Editing a nanobody against the bacterial protein IscX

The surface covered by the nanobody combined a helical face of IscX, a neighbouring loop and an acidic stretch near the C-terminus, with aromatic and aliphatic side chains lying among the charges. All structures and binding effects described here were predicted from computer models, and none was measured.

Target sequence: MTRPIPHPASRFSWDNETAIVRALEAAYPRVSRFNLTPEKLEEMIRSLPGFMNGSGPPDDDIFNRLIIQWIDLDEDDDDGRWDAGA

Starting nanobody sequence: QVQLQESGGGLVQAGGSLRLSCAASGSTSSISITGWYRQAPGKQRELVAVIHRERTNYADSVKGRFTISRDNAKNTVYLQMDSLRPEDTAVYYCNAFTRVDGPSLYWGQGTQVTVSS

Folding the sequences together gives this model.
Amino acid sequence: MTRPIPHPASRFSWDNETAIVRALEAAYPRVSRFNLTPEKLEEMIRSLPGFMNGSGPPDDDIFNRLIIQWIDLDEDDDDGRWDAGA
Amino acid sequence: QVQLQESGGGLVQAGGSLRLSCAASGSTSSISITGWYRQAPGKQRELVAVIHRERTNYADSVKGRFTISRDNAKNTVYLQMDSLRPEDTAVYYCNAFTRVDGPSLYWGQGTQVTVSS
Repeated sequence: MTRPIPHPASRFSWDNETAIVRALEAAYPRVSRFNLTPEKLEEMIRSLPGFMNGSGPPDDDIFNRLIIQWIDLDEDDDDGRWDAGA
Repeated sequence: QVQLQESGGGLVQAGGSLRLSCAASGSTSSISITGWYRQAPGKQRELVAVIHRERTNYADSVKGRFTISRDNAKNTVYLQMDSLRPEDTAVYYCNAFTRVDGPSLYWGQGTQVTVSS
């Protein structure tokens, strides 16, 4: 399996929640944001291109903030994750 | 700086209904998304419903039974819970997300809902 030629990517870590959320949307555009455990979400984040592994999450509430910010992305308004009948 | 106060919890028989209220005060014009979460004993807190502008979304376990709505004149978000089941028993929390001074999530204190058989 050949890897595509990488383009330069921004580097980011736990201190840049906007970058994490943008990268999550790019990597997982069709994943349900409901019922993600903190453990699964951390695993997804640590696997993001450009994420700098080297420290743990800074606090216990970060995963709740990230989920809400991910739901609140502007491109979410029309991406098909919203319940059409709700 | 947003403060949230839940109300409307209580004891109800299965099949019954409750309406929870989440009253917001402070910098309420900065709120972009409001949600309801719940936490049953021994379980992780789970997202139940969210409202963003005119759009809503629900956990599969509550679709068709719960309705989130907003009254901007009262700065209050509601969770109408119909056809309640014993498994809906939990402490219900509202939260509000703002971006004005960076991403901030504010939580209420919670209101207990108990659904008896």

Residues are numbered sequentially along each chain, without an antibody numbering scheme. Every edit was made to the nanobody, and each design was compared with the baseline, the best design up to that point.

Val50Ala, in CDR2, was predicted to bind more loosely than the baseline. Valine had rested against target Ile71 and Trp82, whereas alanine only grazed Phe34 and Trp82, and binder Arg55 also lost its hold on target Asp77. A methyl group was probably too small to fill this hydrophobic patch.

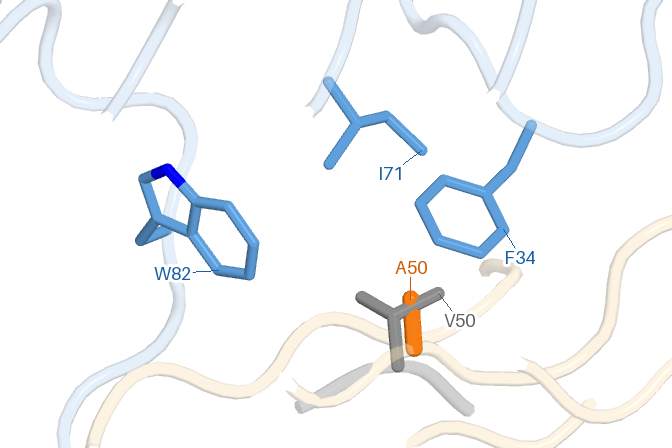
Val50Ala beside target Phe34, Ile71 and Trp82, with the old side chain gray, the new one orange and target residues blue. In every panel, a dashed line is a polar contact in that particular model; the description keeps to bonds found in a majority of the models.

Asn57Lys, also in CDR2, was predicted to keep the strength of the baseline. Lysine retained the contacts with target Phe34 and Trp82 and exchanged a hydrogen bond to the Arg81 backbone for a salt bridge with Asp83. Binder Tyr58 gained a backbone hydrogen bond while Val50 and Arg55 lost some packing, so gains and losses may have cancelled.

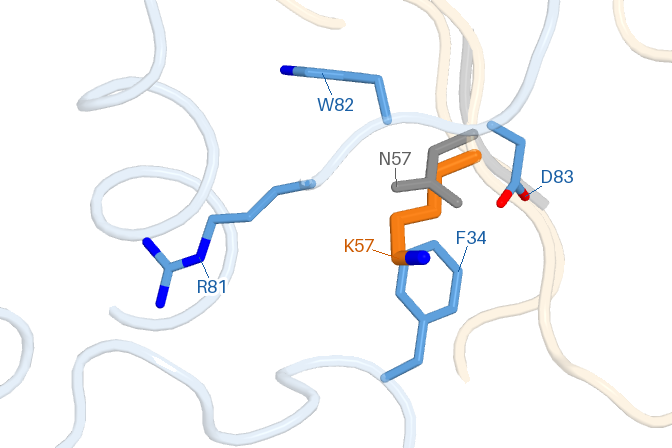
Asn57Lys with target Phe34, Arg81, Trp82 and Asp83.

The modelled interface of His52Met was about as good as that of the baseline. This CDR2 histidine had hydrogen-bonded to target Asp72 and touched Trp82, while methionine simply lay against Asp72 and Glu75. The histidine's hydrogen bond therefore seemed replaceable.

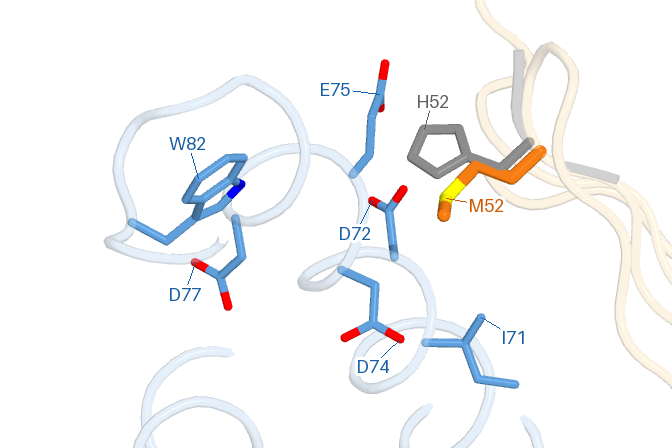
His52Met with target Ile71, Asp72, Asp74, Glu75, Asp77 and Trp82.

Arg55Thr reduced predicted binding. From CDR2, arginine had reached target Trp82 and held Asp77 through both a salt bridge and a backbone hydrogen bond. Threonine made no lasting contact, presumably being too short to reach the acidic loop.

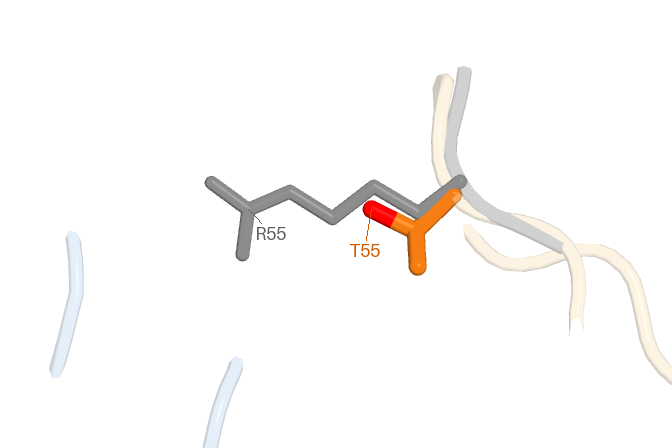
Arg55Thr, with the old binder laid onto the new pose and no target residue near enough to draw.

With Thr56Ile+Phe97Arg+Leu105Lys, predicted affinity fell sharply. Thr56 of CDR2 had been peripheral, but in CDR3 Phe97 had covered target Ile68 and Gln69, and Leu105 had covered Asn64, Arg65 and Ile68. The variant could not be placed reliably on the target. Two new charges around Ile68 were a plausible cause, although no edit was isolated.

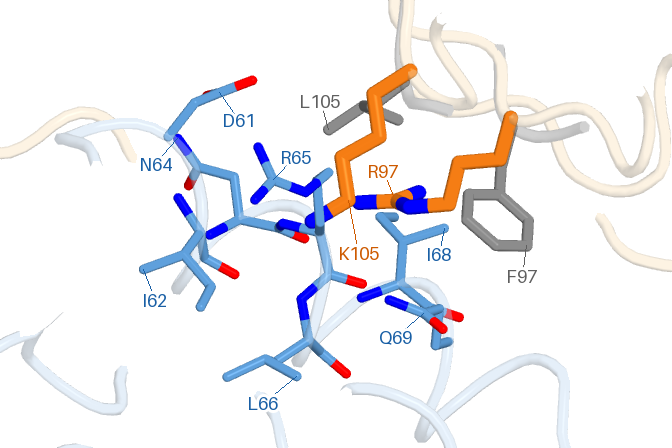
Phe97Arg and Leu105Lys near target Asn64, Arg65, Ile68 and Gln69, with the variant laid onto the earlier pose.

The Arg99Leu design seemed, in the models, to bind far less strongly than the baseline. This CDR3 arginine had formed a salt bridge with target Asp72, and with leucine no dependable binding arrangement emerged. Because the edit stood alone, it suggested that the charge pair was an anchor of the interface.

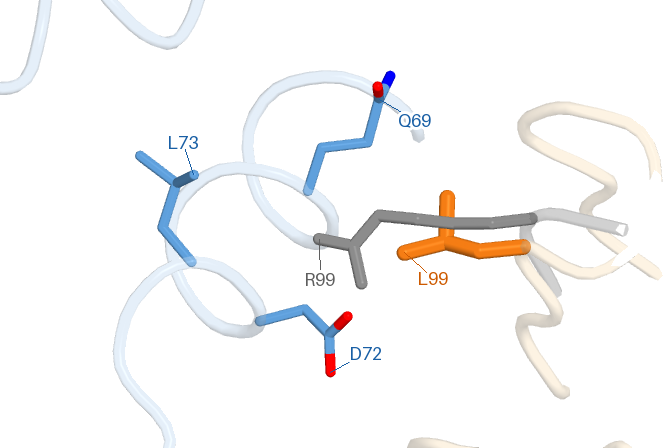
Arg99Leu with target Gln69, Asp72 and Leu73.

Asn95Asp+Phe97Leu+Arg99Ile, all in CDR3, was expected to bind much more loosely than the baseline. The edits put an acid where asparagine had brushed target Ile68, shrank the side chain over Ile68 and Gln69, and removed the arginine paired with Asp72. The binding mode became uncertain. Losing Arg99 could have been sufficient, which left the other edits unjudged.

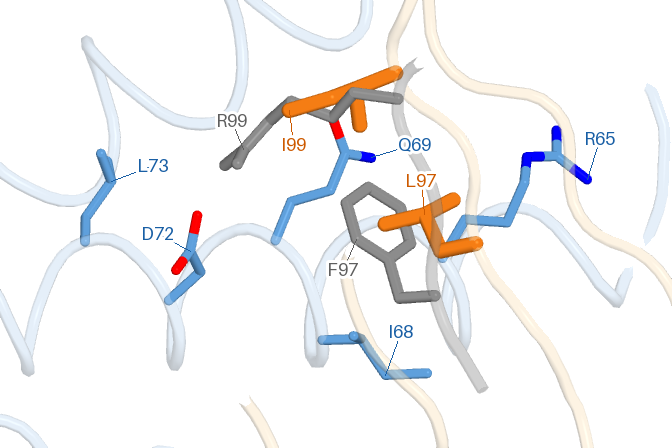
Phe97Leu and Arg99Ile with target Arg65, Ile68, Gln69, Asp72 and Leu73.

The computed interaction of Ser32Trp+Arg55Tyr+Arg99Ile lost a great deal of strength. Tryptophan replaced a CDR1 serine at the edge of target Asp72, and the arginines paired with Asp77 and Asp72 both became uncharged. No trustworthy complex was obtained. Replacing either arginine had already proved costly in the models, so little could be inferred about the tryptophan.

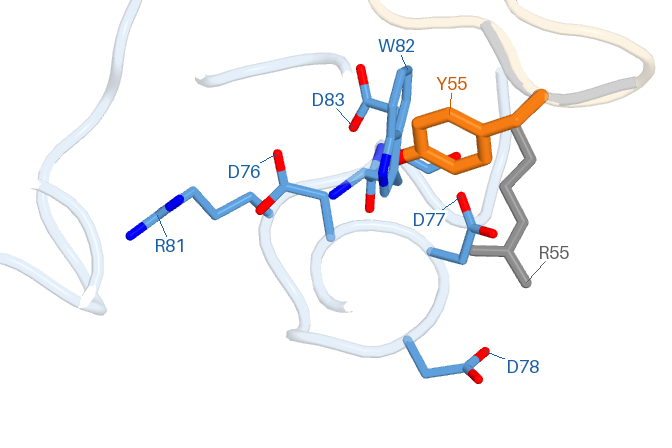
Arg55Tyr near target Asp76, Asp77, Asp78 and Trp82, with the variant laid onto the earlier pose.

The interface of Arg53Lys+Arg55Gln+Pro103Ser was predicted to be worse than that of the baseline. In CDR2, Lys53 preserved the salt bridge to target Asp77, but Gln55 made no stable contact. In CDR3, serine gave up the contacts of proline with target Glu17 and Gln69. The nanobody shifted, and new framework contacts with target Asn35 and Asn64 evidently did not compensate. The result agreed with Arg55Thr without singling out position 55.

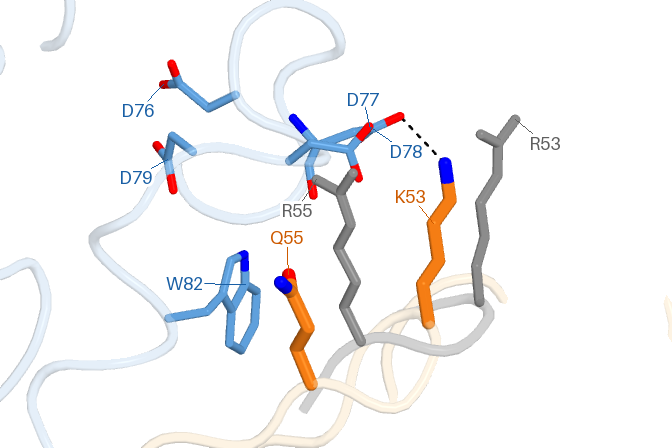
Arg55Gln and Arg53Lys with target Asp76, Asp77, Asp78, Asp79 and Trp82.

His52Lys boosted predicted binding and became the new baseline. Lysine kept the contact with target Trp82 and engaged Asp72 through a salt bridge and a hydrogen bond to its backbone. Since neutral methionine had merely matched histidine, the positive charge probably supplied the gain. Binder Phe97 also came against Asp72, and Arg55 left Asp77 for the Glu75 backbone, so that particular salt bridge appeared dispensable.

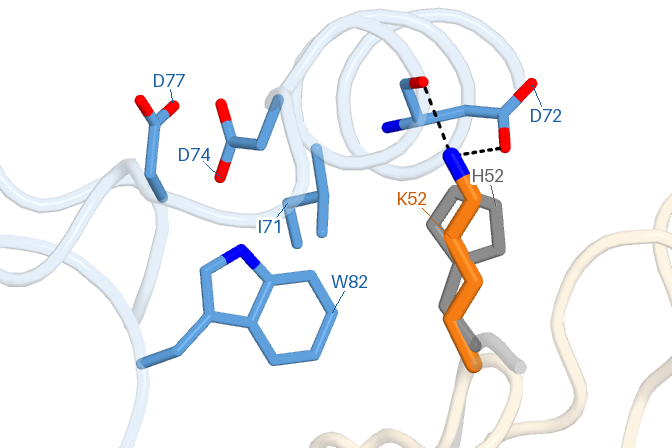
His52Lys with target Ile71, Asp72, Asp74, Asp77 and Trp82.

Leu105Glu, made on this new baseline, greatly decreased predicted affinity. Leucine had spanned target Asn64, Arg65 and Ile68, but glutamate touched only Arg65, with no salt bridge evident. Binder Trp107 lost its hydrogen bond to target Asp61, and Pro103 parted from Gln69. Nonpolar cover of the helix apparently mattered more than an opposite charge beside Arg65.

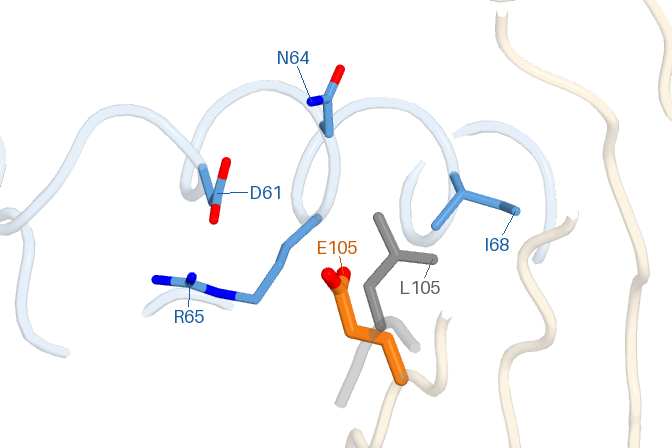
Leu105Glu with target Asp61, Asn64, Arg65 and Ile68.

The Phe97Leu design appeared to bind about as strongly as the baseline in the models, and was not carried forward. Leucine lost target Ile68 but stayed against Gln69 and Asp72, while framework Tyr37 gained a hydrogen bond to the backbone of target Asn64. An aromatic ring thus seemed unnecessary here.

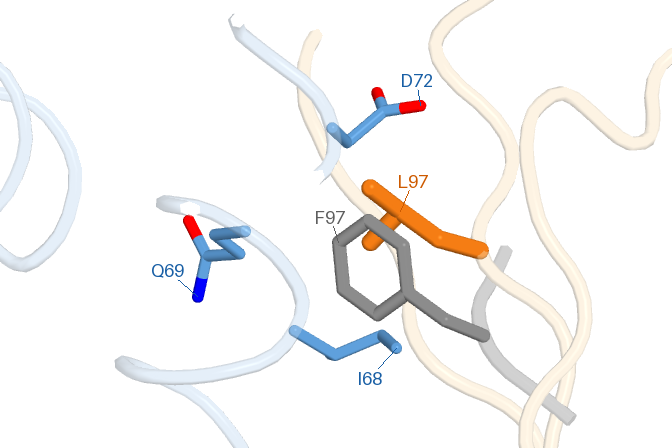
Phe97Leu with target Ile68, Gln69 and Asp72.

Lys52Asp was predicted to bind more loosely than the baseline. Aspartate still touched target Trp82, but it lost both bonds to Asp72 and brought a negative charge close to Glu75. Binder Ser32 and Phe97 also lost contact with Asp72, although Arg55 formed a salt bridge with Glu75. The reversal supported a preference for positive charge at position 52.

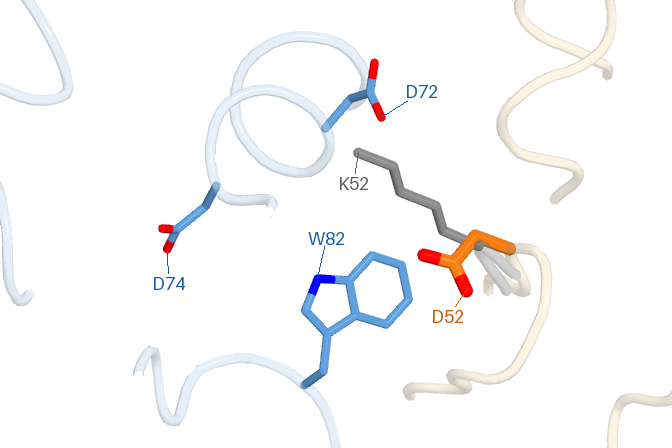
Lys52Asp with target Asp72, Asp74 and Trp82.

The predicted interaction of Ile33Arg, in CDR1, was much weaker than that of the baseline. Isoleucine had sat against target Ile71 and Asp72. Arginine touched Ile68 and formed salt bridges with Asp72 and Glu75, but the nanobody moved, separating its Val50 from target Trp82 and breaking the backbone-directed hydrogen bonds of its Lys52 and Arg55. The long charged side chain probably did not fit without disturbing its neighbours.

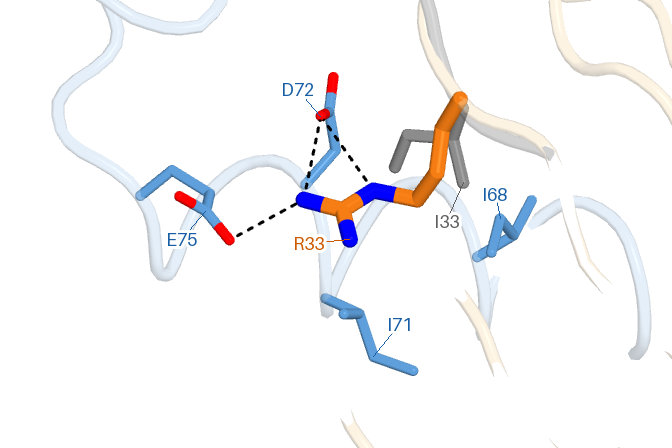
Ile33Arg with target Ile68, Ile71, Asp72 and Glu75, with the old binder laid onto the new pose.

The modelled interface of Val50Asn+Glu54Leu+Leu105Lys was far poorer than that of the baseline. Val50 had nestled among target Phe34, Ile71 and Trp82, Leu105 had lain along the helix, and Glu54 of CDR2 had only skimmed Gly85. No credible placement was found for the variant. Making two hydrophobic contacts polar was the likeliest explanation, though the blame could not be apportioned.

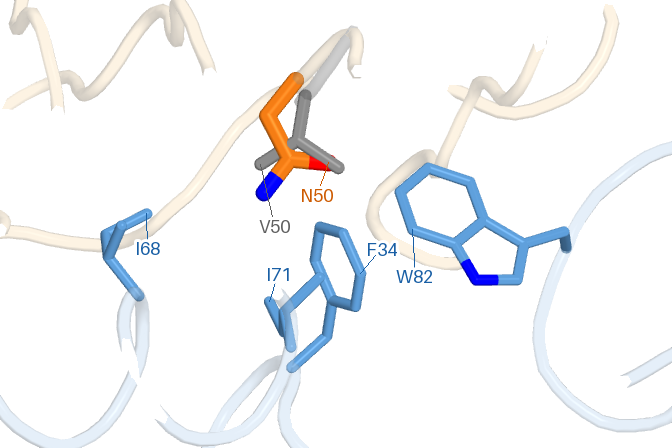
Val50Asn near target Phe34, Ile68, Ile71 and Trp82, with the variant laid onto the earlier pose.

Thr56Met+Asn57Leu+Phe97Gln lowered predicted binding. Met56 kept the backbone hydrogen bond to target Asp83. Leu57 added contacts with Ile71 and Asp83 but lost the bond to Arg81, and Gln97 hydrogen-bonded to Asp72 while leaving Ile68. Binder Val50 lost target Trp82, and framework Gln44 lost its bond to Glu39. With gains and losses so mixed, the contacts did not clearly explain the decline.

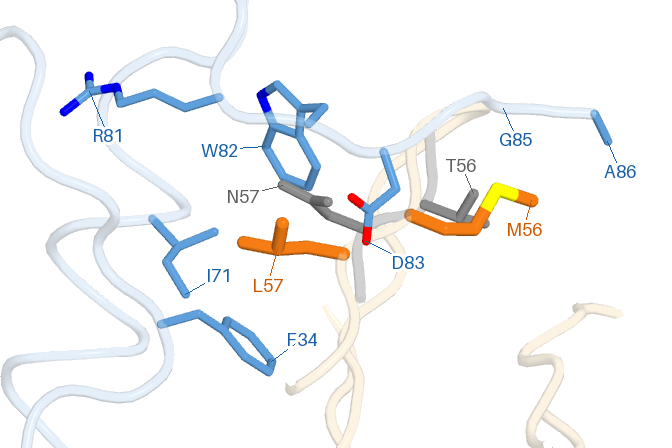
Asn57Leu and Thr56Met with target Phe34, Ile71, Arg81, Trp82 and Asp83.

With Ser32Arg+Ile33Val+Asn57Gly, predicted affinity increased, and the design became the baseline. Serine had offered a hydrogen bond to target Asp72, whereas Arg32 formed salt bridges with both Asp72 and Glu75. Val33 remained hydrophobic, exchanging Ile71 for Ile68. Gly57 gave up most direct contact, but binder Tyr58 and Asp60 gained backbone hydrogen bonds to target Asp83 and Asn35. The added charge and a closer backbone approach may both have helped, but the edits were not separated.

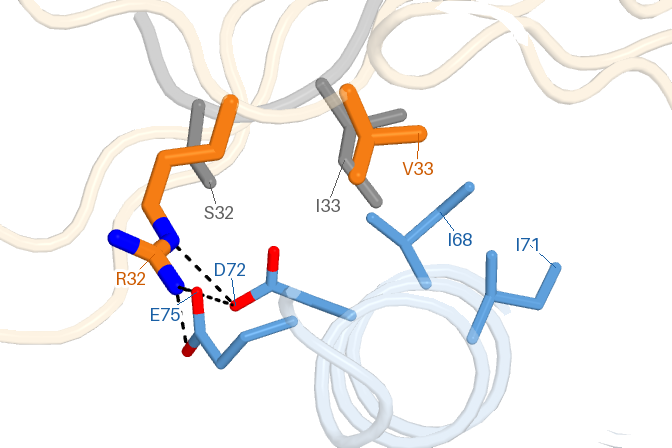
Ile33Val and Ser32Arg with target Ile68, Ile71, Asp72 and Glu75.

This design, carrying Ser32Arg+Ile33Val+His52Lys+Asn57Gly, was the best overall. Its interface was modelled with confidence, and it was predicted to bind far better than the starting nanobody.

Final nanobody sequence: QVQLQESGGGLVQAGGSLRLSCAASGSTSSIRVTGWYRQAPGKQRELVAVIKRERTGYADSVKGRFTISRDNAKNTVYLQMDSLRPEDTAVYYCNAFTRVDGPSLYWGQGTQVTVSS

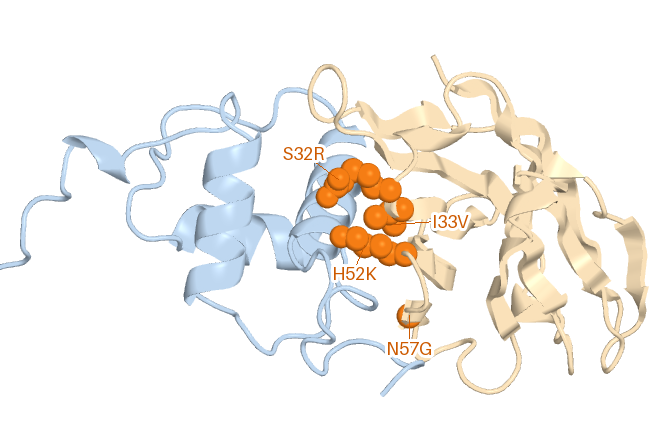
The final complex, with the target pale blue, the binder pale orange and side chains that differ from the start shown as orange spheres.

Taken together, the predictions favored positive charge around target Asp72 and Glu75. Binder Arg99 and Lys52 had support from single edits, and Arg32 from a combined one. Arg55 was best left long and basic beside the acidic loop and Trp82, although its exact partner varied. Hydrophobic side chains were favored alongside these charges: valine at binder position 50 against target Phe34, Ile71 and Trp82, leucine at 105 over Asn64, Arg65 and Ile68, isoleucine or valine at 33, and phenylalanine or leucine at 97. Position 57 accommodated side chains as different as asparagine and lysine, or none at all. The changes to avoid were removing Arg99, shortening Arg55 or Val50, placing an acid at 52, and introducing charge at 33 or 105, even where an opposite charge lay close by on the target.